Nanobody substitutions against a bacterial ASCH domain-containing protein

The surface this binder covers belongs to a bacterial ASCH domain-containing protein, and is formed from helices, strands and the loops between them. The binder is a 124-residue nanobody with three variable loops, CDR1 to CDR3. All structures and effects on binding here are computed estimates, and none has been measured.

Target sequence: MDHGPDAMIALSIRQPYIELILRGIKKIEYRTRPTRRRERVYLYASTILADDPQSWAHLGLDPDELTRGRLVGTVEIVDCTGAPGDYQWRLARPERLAQPIRPLKRPQPMFFYPF

Starting binder: QVQLVESGGSLVQPGGSLRLSCAASGRTSSIDVMGWFRQAPGKEREFVAAIISLDGVINYADSAKGRFTLSRDNTKNTVYLQMNSLKPDDTAVYYCAAIDFNTLGSPGGPLTYWGQGTQVTVSS

In silico complex, binder last:
């Protein structure tokens, strides 16, 4: 039952980008591939951080204090625009989970079913 | 497209004060963060202070806390950096920066707009 018809898929994203999404600051996720998904997805915080910790200082974020390796929230994918190699996935209505959840299935770099 | 113009840099004695200004023009509605960085001769550019447009939260580098105050005039798209108790170590070119986080993760990286810089020199 990796992904029944009602299963919610997870989207894997590096910190601090997920925190910015949850705060409503980041509304566009850049990807090289399009998506036809128009649904609410889990936000899975990758165990790999975004590359430059000094760039985080202006956001007041400490990488060591941000949750990683867990599902931390949900968001709706509401649009996808762009061209091959450069797609903008528009995100809306972020919701933070009351508690981070460990996925039961092995995370993947983009989409995966966590349960 | 955003243009940033800094002003207020000057020569000042240790213990003195300066107020820097940065006025933004152009597509200012796309700015998510506005603030100040500085670069001393022979050093890497470092963060000083910034304000997040969405919630007005202000973040300071440790070197700025207690001495520098960032403020914003939303009606003028202008941020101010009030610098008190200046020390020779504060000598640097101060750059205004504006960041559009909706371009974060794009192929060219996030769009960060920089001003030309204003020189602050603290010496006796």
């Amino acid at each position: 039952m990796d992904h029944g018809p009602d299963a919610m898929i997870a989207l894997s994203i590096r910190q601090p980008y997920i925190e910015l999404i949850l705060r409503g600051i980041k509304k566009i996720e850049y990807r090289t591939r399009p998506t036809r998904r128009r649904e609410r997805v889990y936000l899975y915080a990758s165990t790999i951080l975004a590359d430059d910790p000094q760039s985080w200082a202006h956001l007041g974020l400490d990488p060591d204090e941000l949750t990683r390796g867990r599902l931390v929230g949900t968001v709706e994918i509401v649009d996808c625009t762009g061209a091959p190699g450069d797609y903008q996935w528009r995100l809306a209505r972020p919701e933070r989970l009351a508690q981070p959840i460990r996925p039961l299935k092995r995370p993947q770099p983009m989409f995966f079913y966590p349960f | 497209q955003v243009q940033l113009v800094e002003s207020g840099g000057s020569l000042v004695q240790p213990g003195g004060s300066l107020r820097l200004s940065c006025a933004a023009s152009g597509r200012t509605s796309s700015i998510d963060v506005m603030g100040w960085f500085r670069q001393a001769p022979g050093k890497e550019r470092e963060f000083v202070a910034a304000i997040i447009s969405l919630d007005g939260v202000i973040n300071y580098a440790d070197s700025a806390k207690g001495r520098f105050t960032l403020s914003r005039d939303n009606t003028k798209n202008t941020v101010y950096l009030q610098m008190n108790s200046l020390k020779p170590d504060d000598t640097a070119v101060y750059y205004c920066a504006a960041i559009d986080f909706n371009t974060l993760g794009s192929p060219g990286g996030p769009l960060t707009y920089w001003g030309q810089g204003t020189q602050v020199t603290v010496s006796s």

Residues are numbered sequentially along each chain, not by an antibody scheme. Each step alters the binder and is compared with the template, the best design so far. The first template is the starting binder, which has no reliably predicted position on the target.

Step 1. Glutamine goes in place of Val33 in CDR1, and valine in place of Ser106 in CDR3. Neither old residue has contacts that can be trusted. Is the pair a predicted upgrade over the template? Result: No, it is a downgrade. The variant also lacks a dependable placement, so no contact explains the loss.

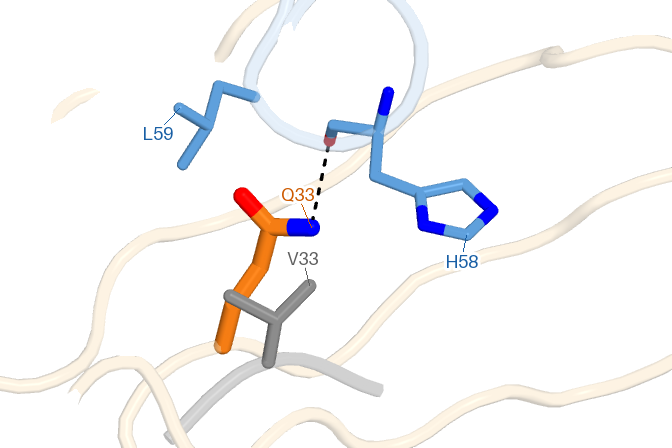
Glutamine in place of Val33 near target His58 and Leu59, with the old side chain gray, the new one orange and target residues blue. Throughout, dashed lines are the polar contacts of just the one model drawn; the description keeps to bonds found in a majority of the models.

Step 2. Glutamate goes in place of Asp32 in CDR1, and methionine in place of Gly105 in CDR3, both without known contacts. What consequence does this have for predicted binding? Result: It becomes weaker. The binder's position stays uncertain. Replacing glycine restricts a loop's backbone, but the two effects cannot be separated.

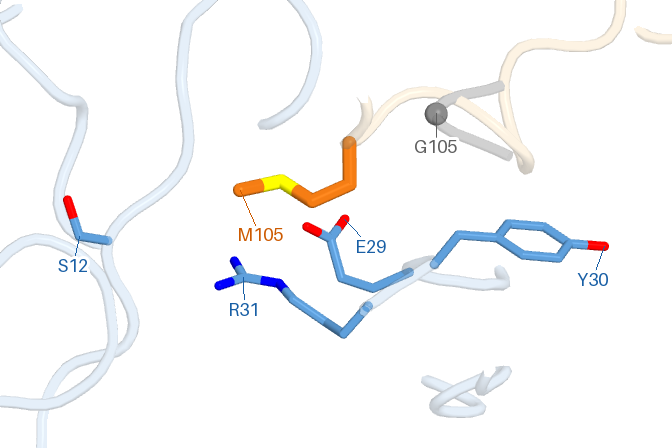
Methionine in place of Gly105, with target Ser12, Glu29, Tyr30 and Arg31.

Step 3. Phenylalanine goes in place of Asn59 in CDR2, and tyrosine in place of Phe101 in CDR3, again with no established contacts. Would one anticipate poorer binding than the template's? Result: Yes, weaker binding is predicted. No reliable arrangement emerges, and either substitution could be responsible.

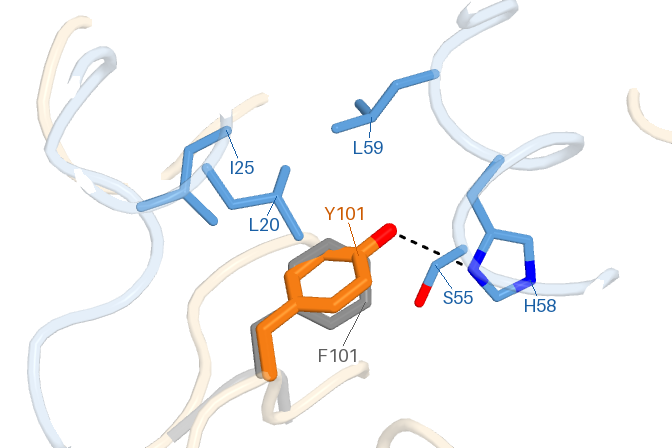
Tyrosine in place of Phe101, with target Leu20, Ile25, Ser55, His58 and Leu59.

Step 4. Thr103 in CDR3 has no assignable partner. Does isoleucine in place of it render the binder less effective in the prediction? Result: No, far more effective, and this becomes the template. The binder now sits in a well-defined position, yet Ile103 only grazes target Tyr30. That contact hardly accounts for the gain, so an effect on loop shape is possible.

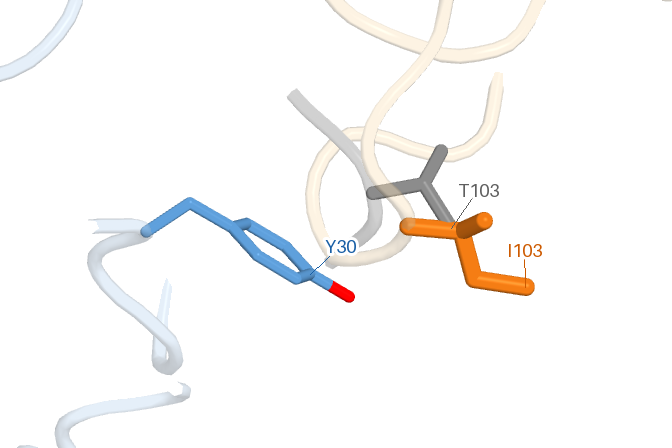
Isoleucine in place of Thr103, with target Tyr30.

Step 5. Does methionine in place of Ile103, the CDR3 residue brushing target Tyr30, undermine the template's predicted binding? Result: Yes, severely. The binder's placement becomes uncertain again. Both side chains are hydrophobic, so that property alone is not enough; the long, flexible methionine may suit the loop poorly.

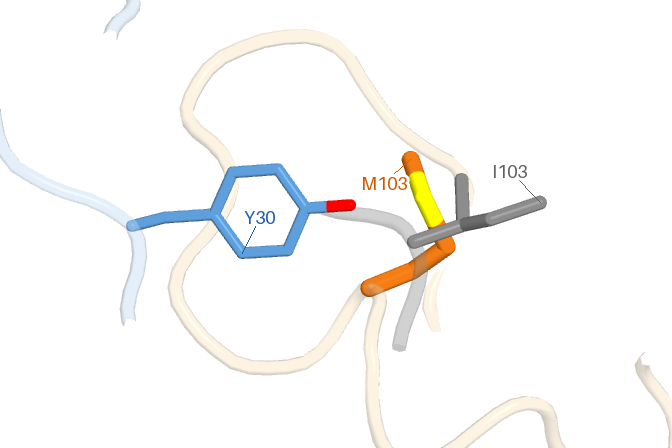
Methionine in place of Ile103, with target Tyr30.

Step 6. Phe101 in CDR3 rests against target Tyr17, Leu20, Ile25 and Leu59. Is tyrosine in place of it, this time alone, a predicted upgrade? Result: Yes, and it is carried forward. Tyr101 keeps those contacts and adds a hydrogen bond to target His58. The ring probably fills the hydrophobic patch while its hydroxyl finds a polar partner. The same substitution was part of the losing pair in step 3, on a different template.

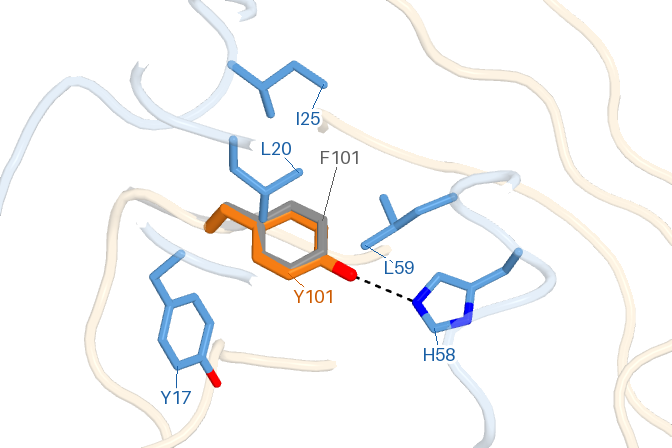
Tyrosine in place of Phe101, with target Tyr17, Leu20, Ile25, His58 and Leu59.

Step 7. Asn102 in CDR3 hydrogen-bonds to the backbone of target Ile25, Lys27 and Ile28, and lies against Lys26, Lys27 and Ile28. What consequence does proline in place of it have? Result: Predicted binding becomes much weaker, and the complex loses its reliable arrangement. Proline cannot donate hydrogen bonds and constrains the backbone, so it probably removes an anchor and distorts the loop.

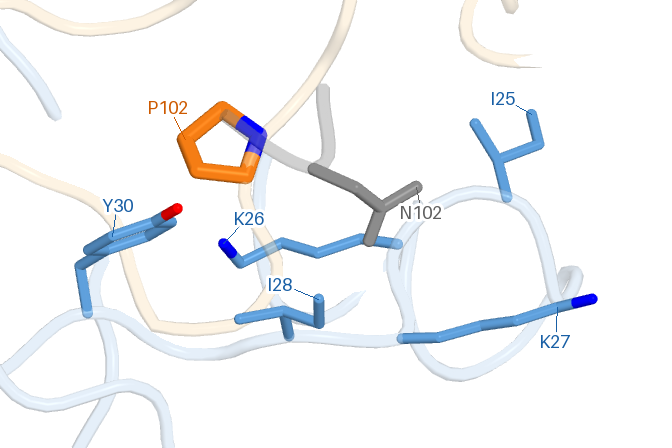
Proline in place of Asn102, laid onto the earlier design's pose, with target Ile25, Lys26, Lys27, Ile28 and Tyr30.

Step 8. Asn59 in CDR2 hydrogen-bonds to the backbone of target His58 and contacts His58 and Gly60. With glutamine in place of it, would one anticipate poorer binding? Result: Yes, much weaker binding is predicted. Gln59 touches target His58 and Leu59 without the hydrogen bond. The binder shifts, and its Leu54 settles against target Ile25. The amide is the same, so the extra carbon probably carries it past its partner.

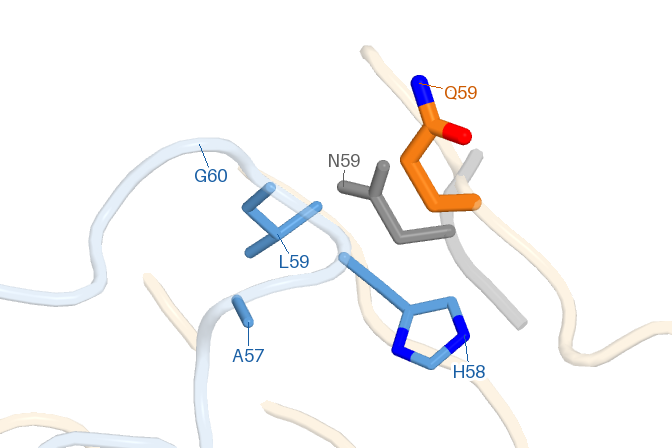
Glutamine in place of Asn59, with target Ala57, His58, Leu59 and Gly60.

Step 9. Leu104 in CDR3 leans on target Tyr30. Does tryptophan in place of it render the binder less effective? Result: No, it is predicted to be about equally effective, and the template stays. Trp104 also leans on Tyr30 and finds no new partner, suggesting room for bulk but little reward for it.

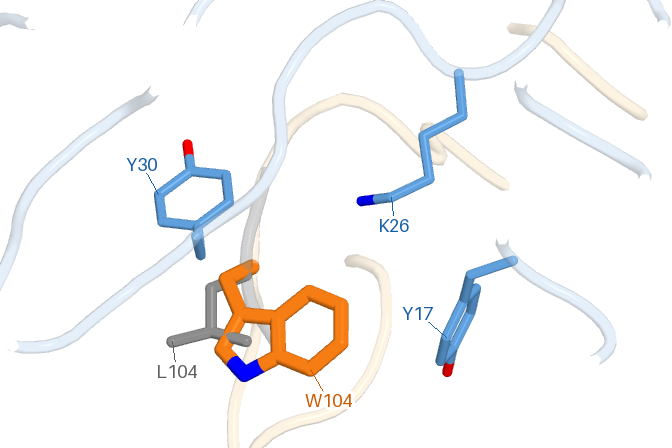
Tryptophan in place of Leu104, with target Tyr17, Lys26 and Tyr30.

Step 10. Ile52 in CDR2 sits against target Leu59. Does tryptophan in place of it undermine predicted binding? Result: Yes, greatly. Trp52 reaches target Ile25 as well as Leu59, but the binder's Tyr101 loses contact with target Tyr17. The large ring probably crowds the patch that Tyr101 occupies.

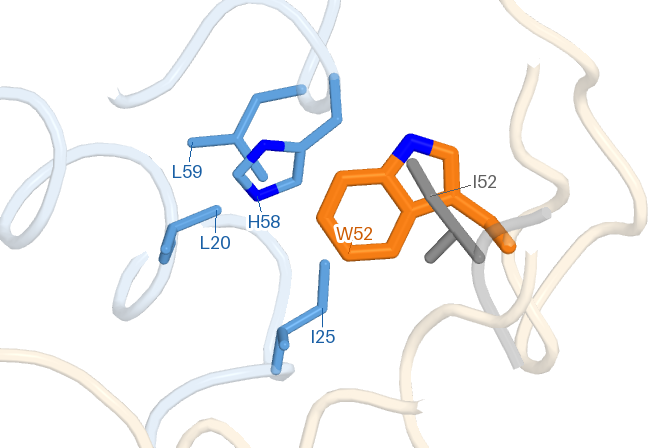
Tryptophan in place of Ile52, with target Leu20, Ile25, His58 and Leu59.

Step 11. Valine goes in place of both Asn59 in CDR2, which bonds to the backbone of target His58, and Pro110 in CDR3, which rests on target Tyr17. Is this a predicted upgrade? Result: No, it is a large downgrade, with no dependable placement. Valine offers neither asparagine's amide nor proline's rigidity, and either loss could matter.

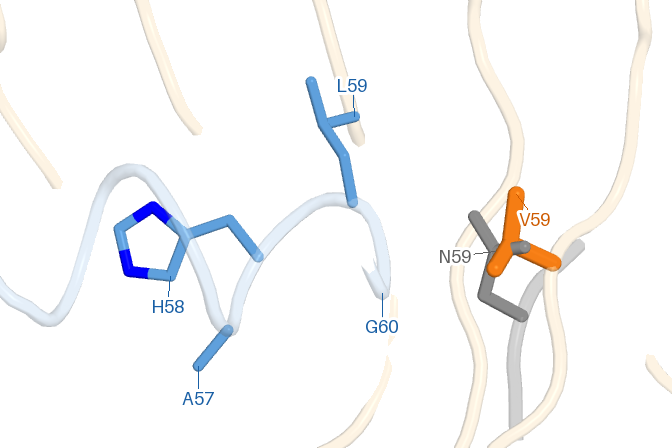
Valine in place of Asn59, with target Ala57, His58, Leu59 and Gly60.

Step 12. Leu54 in CDR2 lightly touches target Arg23, Gly24 and Ile25. What consequence does phenylalanine in place of it have? Result: Predicted binding becomes much weaker. Phe54 still skims Arg23 and Ile25, but no longer Gly24. So small a change in contacts does not explain so large a loss.

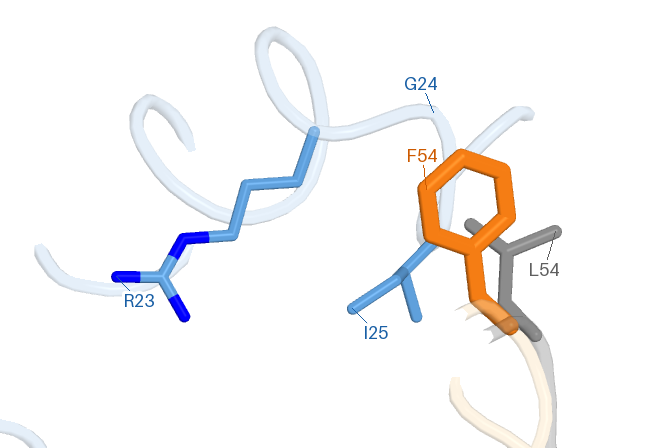
Phenylalanine in place of Leu54, with target Arg23, Gly24 and Ile25.

Step 13. In CDR3, lysine goes in place of Leu104, which lies on target Tyr30, and threonine in place of Leu111, which has no lasting target contact. Would one anticipate poorer binding? Result: No, better binding is predicted, and both enter the template. Lys104 still lies on Tyr30, and Thr111 has no steady partner. Lysine can lay its carbon chain along a ring while leaving its charge exposed, but the contacts do not show which substitution helps.

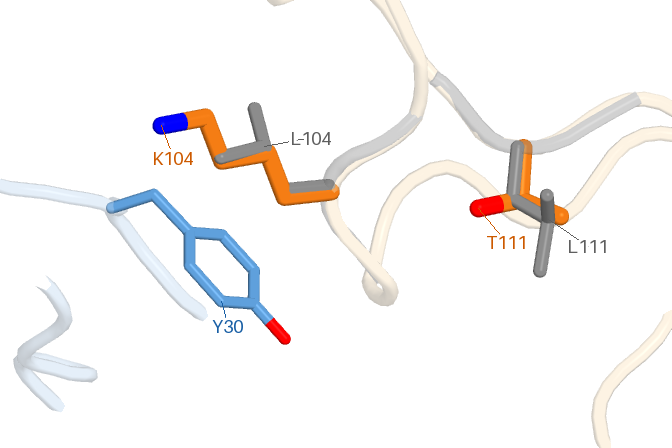
Lysine in place of Leu104 and threonine in place of Leu111, with target Tyr30.

Step 14. Tyr101 in CDR3 contacts target Tyr17, Leu20, Ile25 and Leu59 and hydrogen-bonds to His58. Does leucine in place of it render the binder less effective? Result: Yes, far less effective in the prediction. Leu101 only grazes Leu20, Ile25 and Leu59, losing Tyr17 and the hydrogen bond. The binder's Asn59 also stops pressing on target His58. Leucine seems too small to span this patch.

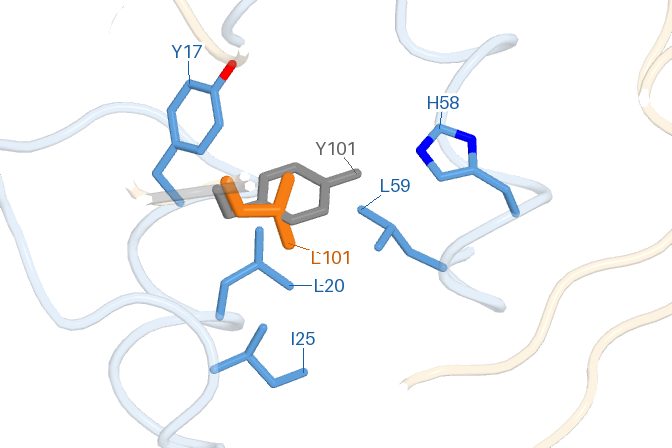
Leucine in place of Tyr101, with target Tyr17, Leu20, Ile25, His58 and Leu59.

Step 15. Does proline in place of Ile52, the CDR2 residue against target Leu59, undermine predicted binding? Result: Yes, by a wide margin. Pro52 meets target Ile25 instead of Leu59, and may also bend the binder's backbone. Together with step 10, this suggests that the position needs a close match in shape.

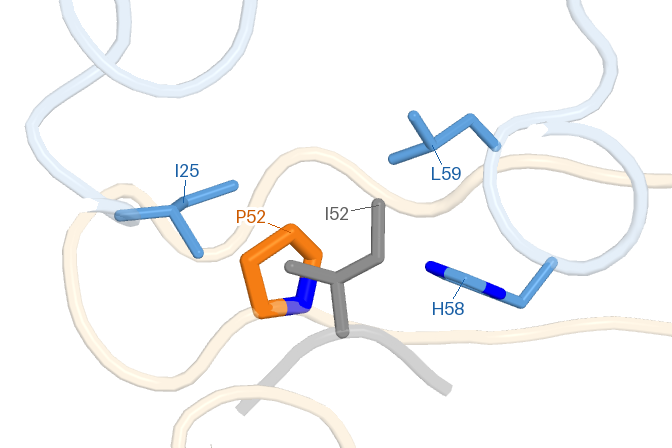
Proline in place of Ile52, with target Ile25, His58 and Leu59.

Step 16. Glycine goes in place of Asp55 in CDR2, which has no steady target contact, and serine in place of Ile103 in CDR3, which brushes target Tyr30. Is the pair a predicted upgrade? Result: Yes, and both are kept. Gly55 has no steady partner either, and Ser103 still brushes Tyr30. The binder's Asn59 gains a hydrogen bond to the backbone of target Leu59 while no longer packing against His58, and its Asn102 stops packing against target Ile28. The loops may settle differently, though neither substitution can be credited alone. Position 103 evidently need not be hydrophobic.

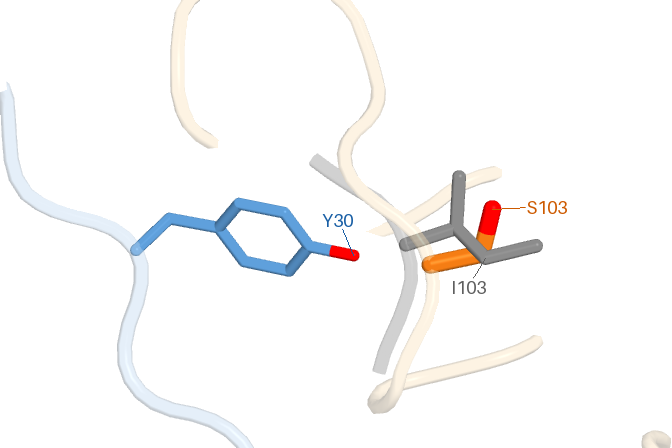
Serine in place of Ile103, with target Tyr30.

Step 17. Phenylalanine goes in place of Asn59 in CDR2, now bonded to the backbone of target His58 and Leu59 and touching Gly60. Threonine goes in place of Ile99 in CDR3, which rests on target His58. What consequence follows? Result: Predicted binding becomes much weaker. Phe59 lies against target Leu59 without the backbone bonds. Thr99 hydrogen-bonds to target His58, and Ser103 gains a backbone hydrogen bond to target Tyr30. However, Tyr101 loses its bond to His58 and its contact with target Tyr17, and Leu54 comes away from target Ile25. The new bonds apparently cannot repay these losses.

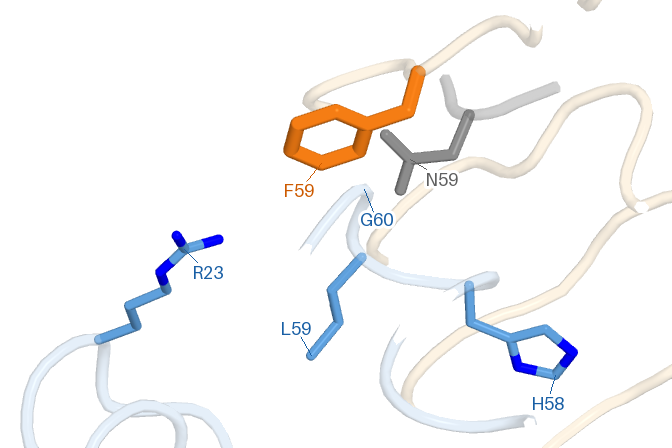
Phenylalanine in place of Asn59, with target Arg23, His58, Leu59 and Gly60.

Step 18. In CDR2, tyrosine goes in place of Ala50, which just reaches target His58, and phenylalanine in place of Ile52, which contacts target Leu59. Would one anticipate poorer binding? Result: Yes, far weaker binding is predicted. Tyr50 presses on His58, and Phe52 on target Ile25 and Leu59. Meanwhile the binder's framework residue Phe37 loses His58, and Tyr101 loses target Tyr17 and Leu59. The added rings probably displace existing contacts.

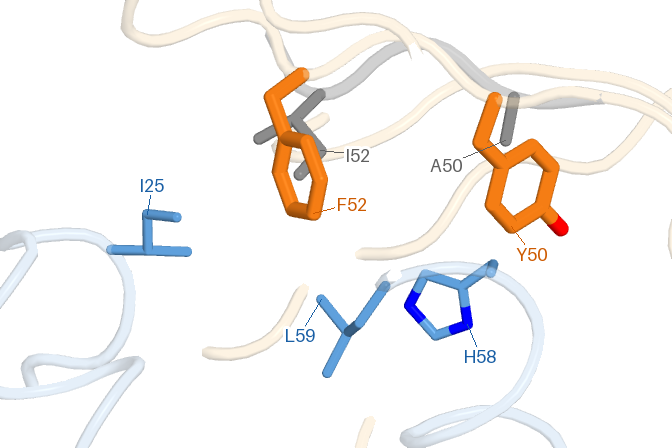
Phenylalanine in place of Ile52 and tyrosine in place of Ala50, with target Ile25, His58 and Leu59.

The best design is the template from step 16, with a confidently modelled interface and predicted binding far better than the start's. It carries Gly55, Tyr101, Ser103, Lys104 and Thr111.

Final binder: QVQLVESGGSLVQPGGSLRLSCAASGRTSSIDVMGWFRQAPGKEREFVAAIISLGGVINYADSAKGRFTLSRDNTKNTVYLQMNSLKPDDTAVYYCAAIDYNSKGSPGGPTTYWGQGTQVTVSS

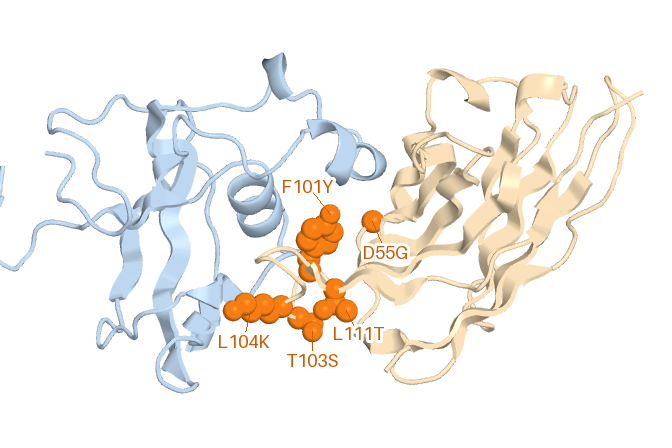
The whole final complex, with the target pale blue, the binder pale orange and side chains that differ from the start as orange spheres.

What does this target want from a binder? The predictions favor an aromatic ring with a hydroxyl at binder position 101, covering target Tyr17, Leu20 and Leu59 and bonding to His58. They favor asparagine at binder positions 102 and 59, where short amides can bond to the target's backbone: the first at Ile25, Lys27 and Ile28, the second at His58 and Leu59.

Around these anchors, the modelled interface relies mainly on hydrophobic packing. The binder's Val33, Phe37, Phe47 and Ile99 surround target His58, and its Pro110 meets target Tyr17. Mid-sized aliphatic side chains are favored at binder positions 52 and 54, against target Leu59 and Ile25 respectively. Position 104 accepts varied side chains on target Tyr30; in the final model its lysine also makes a backbone hydrogen bond to Tyr30 and a salt bridge with target Asp86. Position 103 does well with isoleucine, or serine alongside Gly55, for reasons the contacts leave unclear.

The predictions argue against large rings at binder positions 52 and 54, proline at 52 or 102, methionine at 103, leucine at 101 and even a slightly longer amide at 59. New contacts that come at the expense of Tyr101's are consistently disfavored.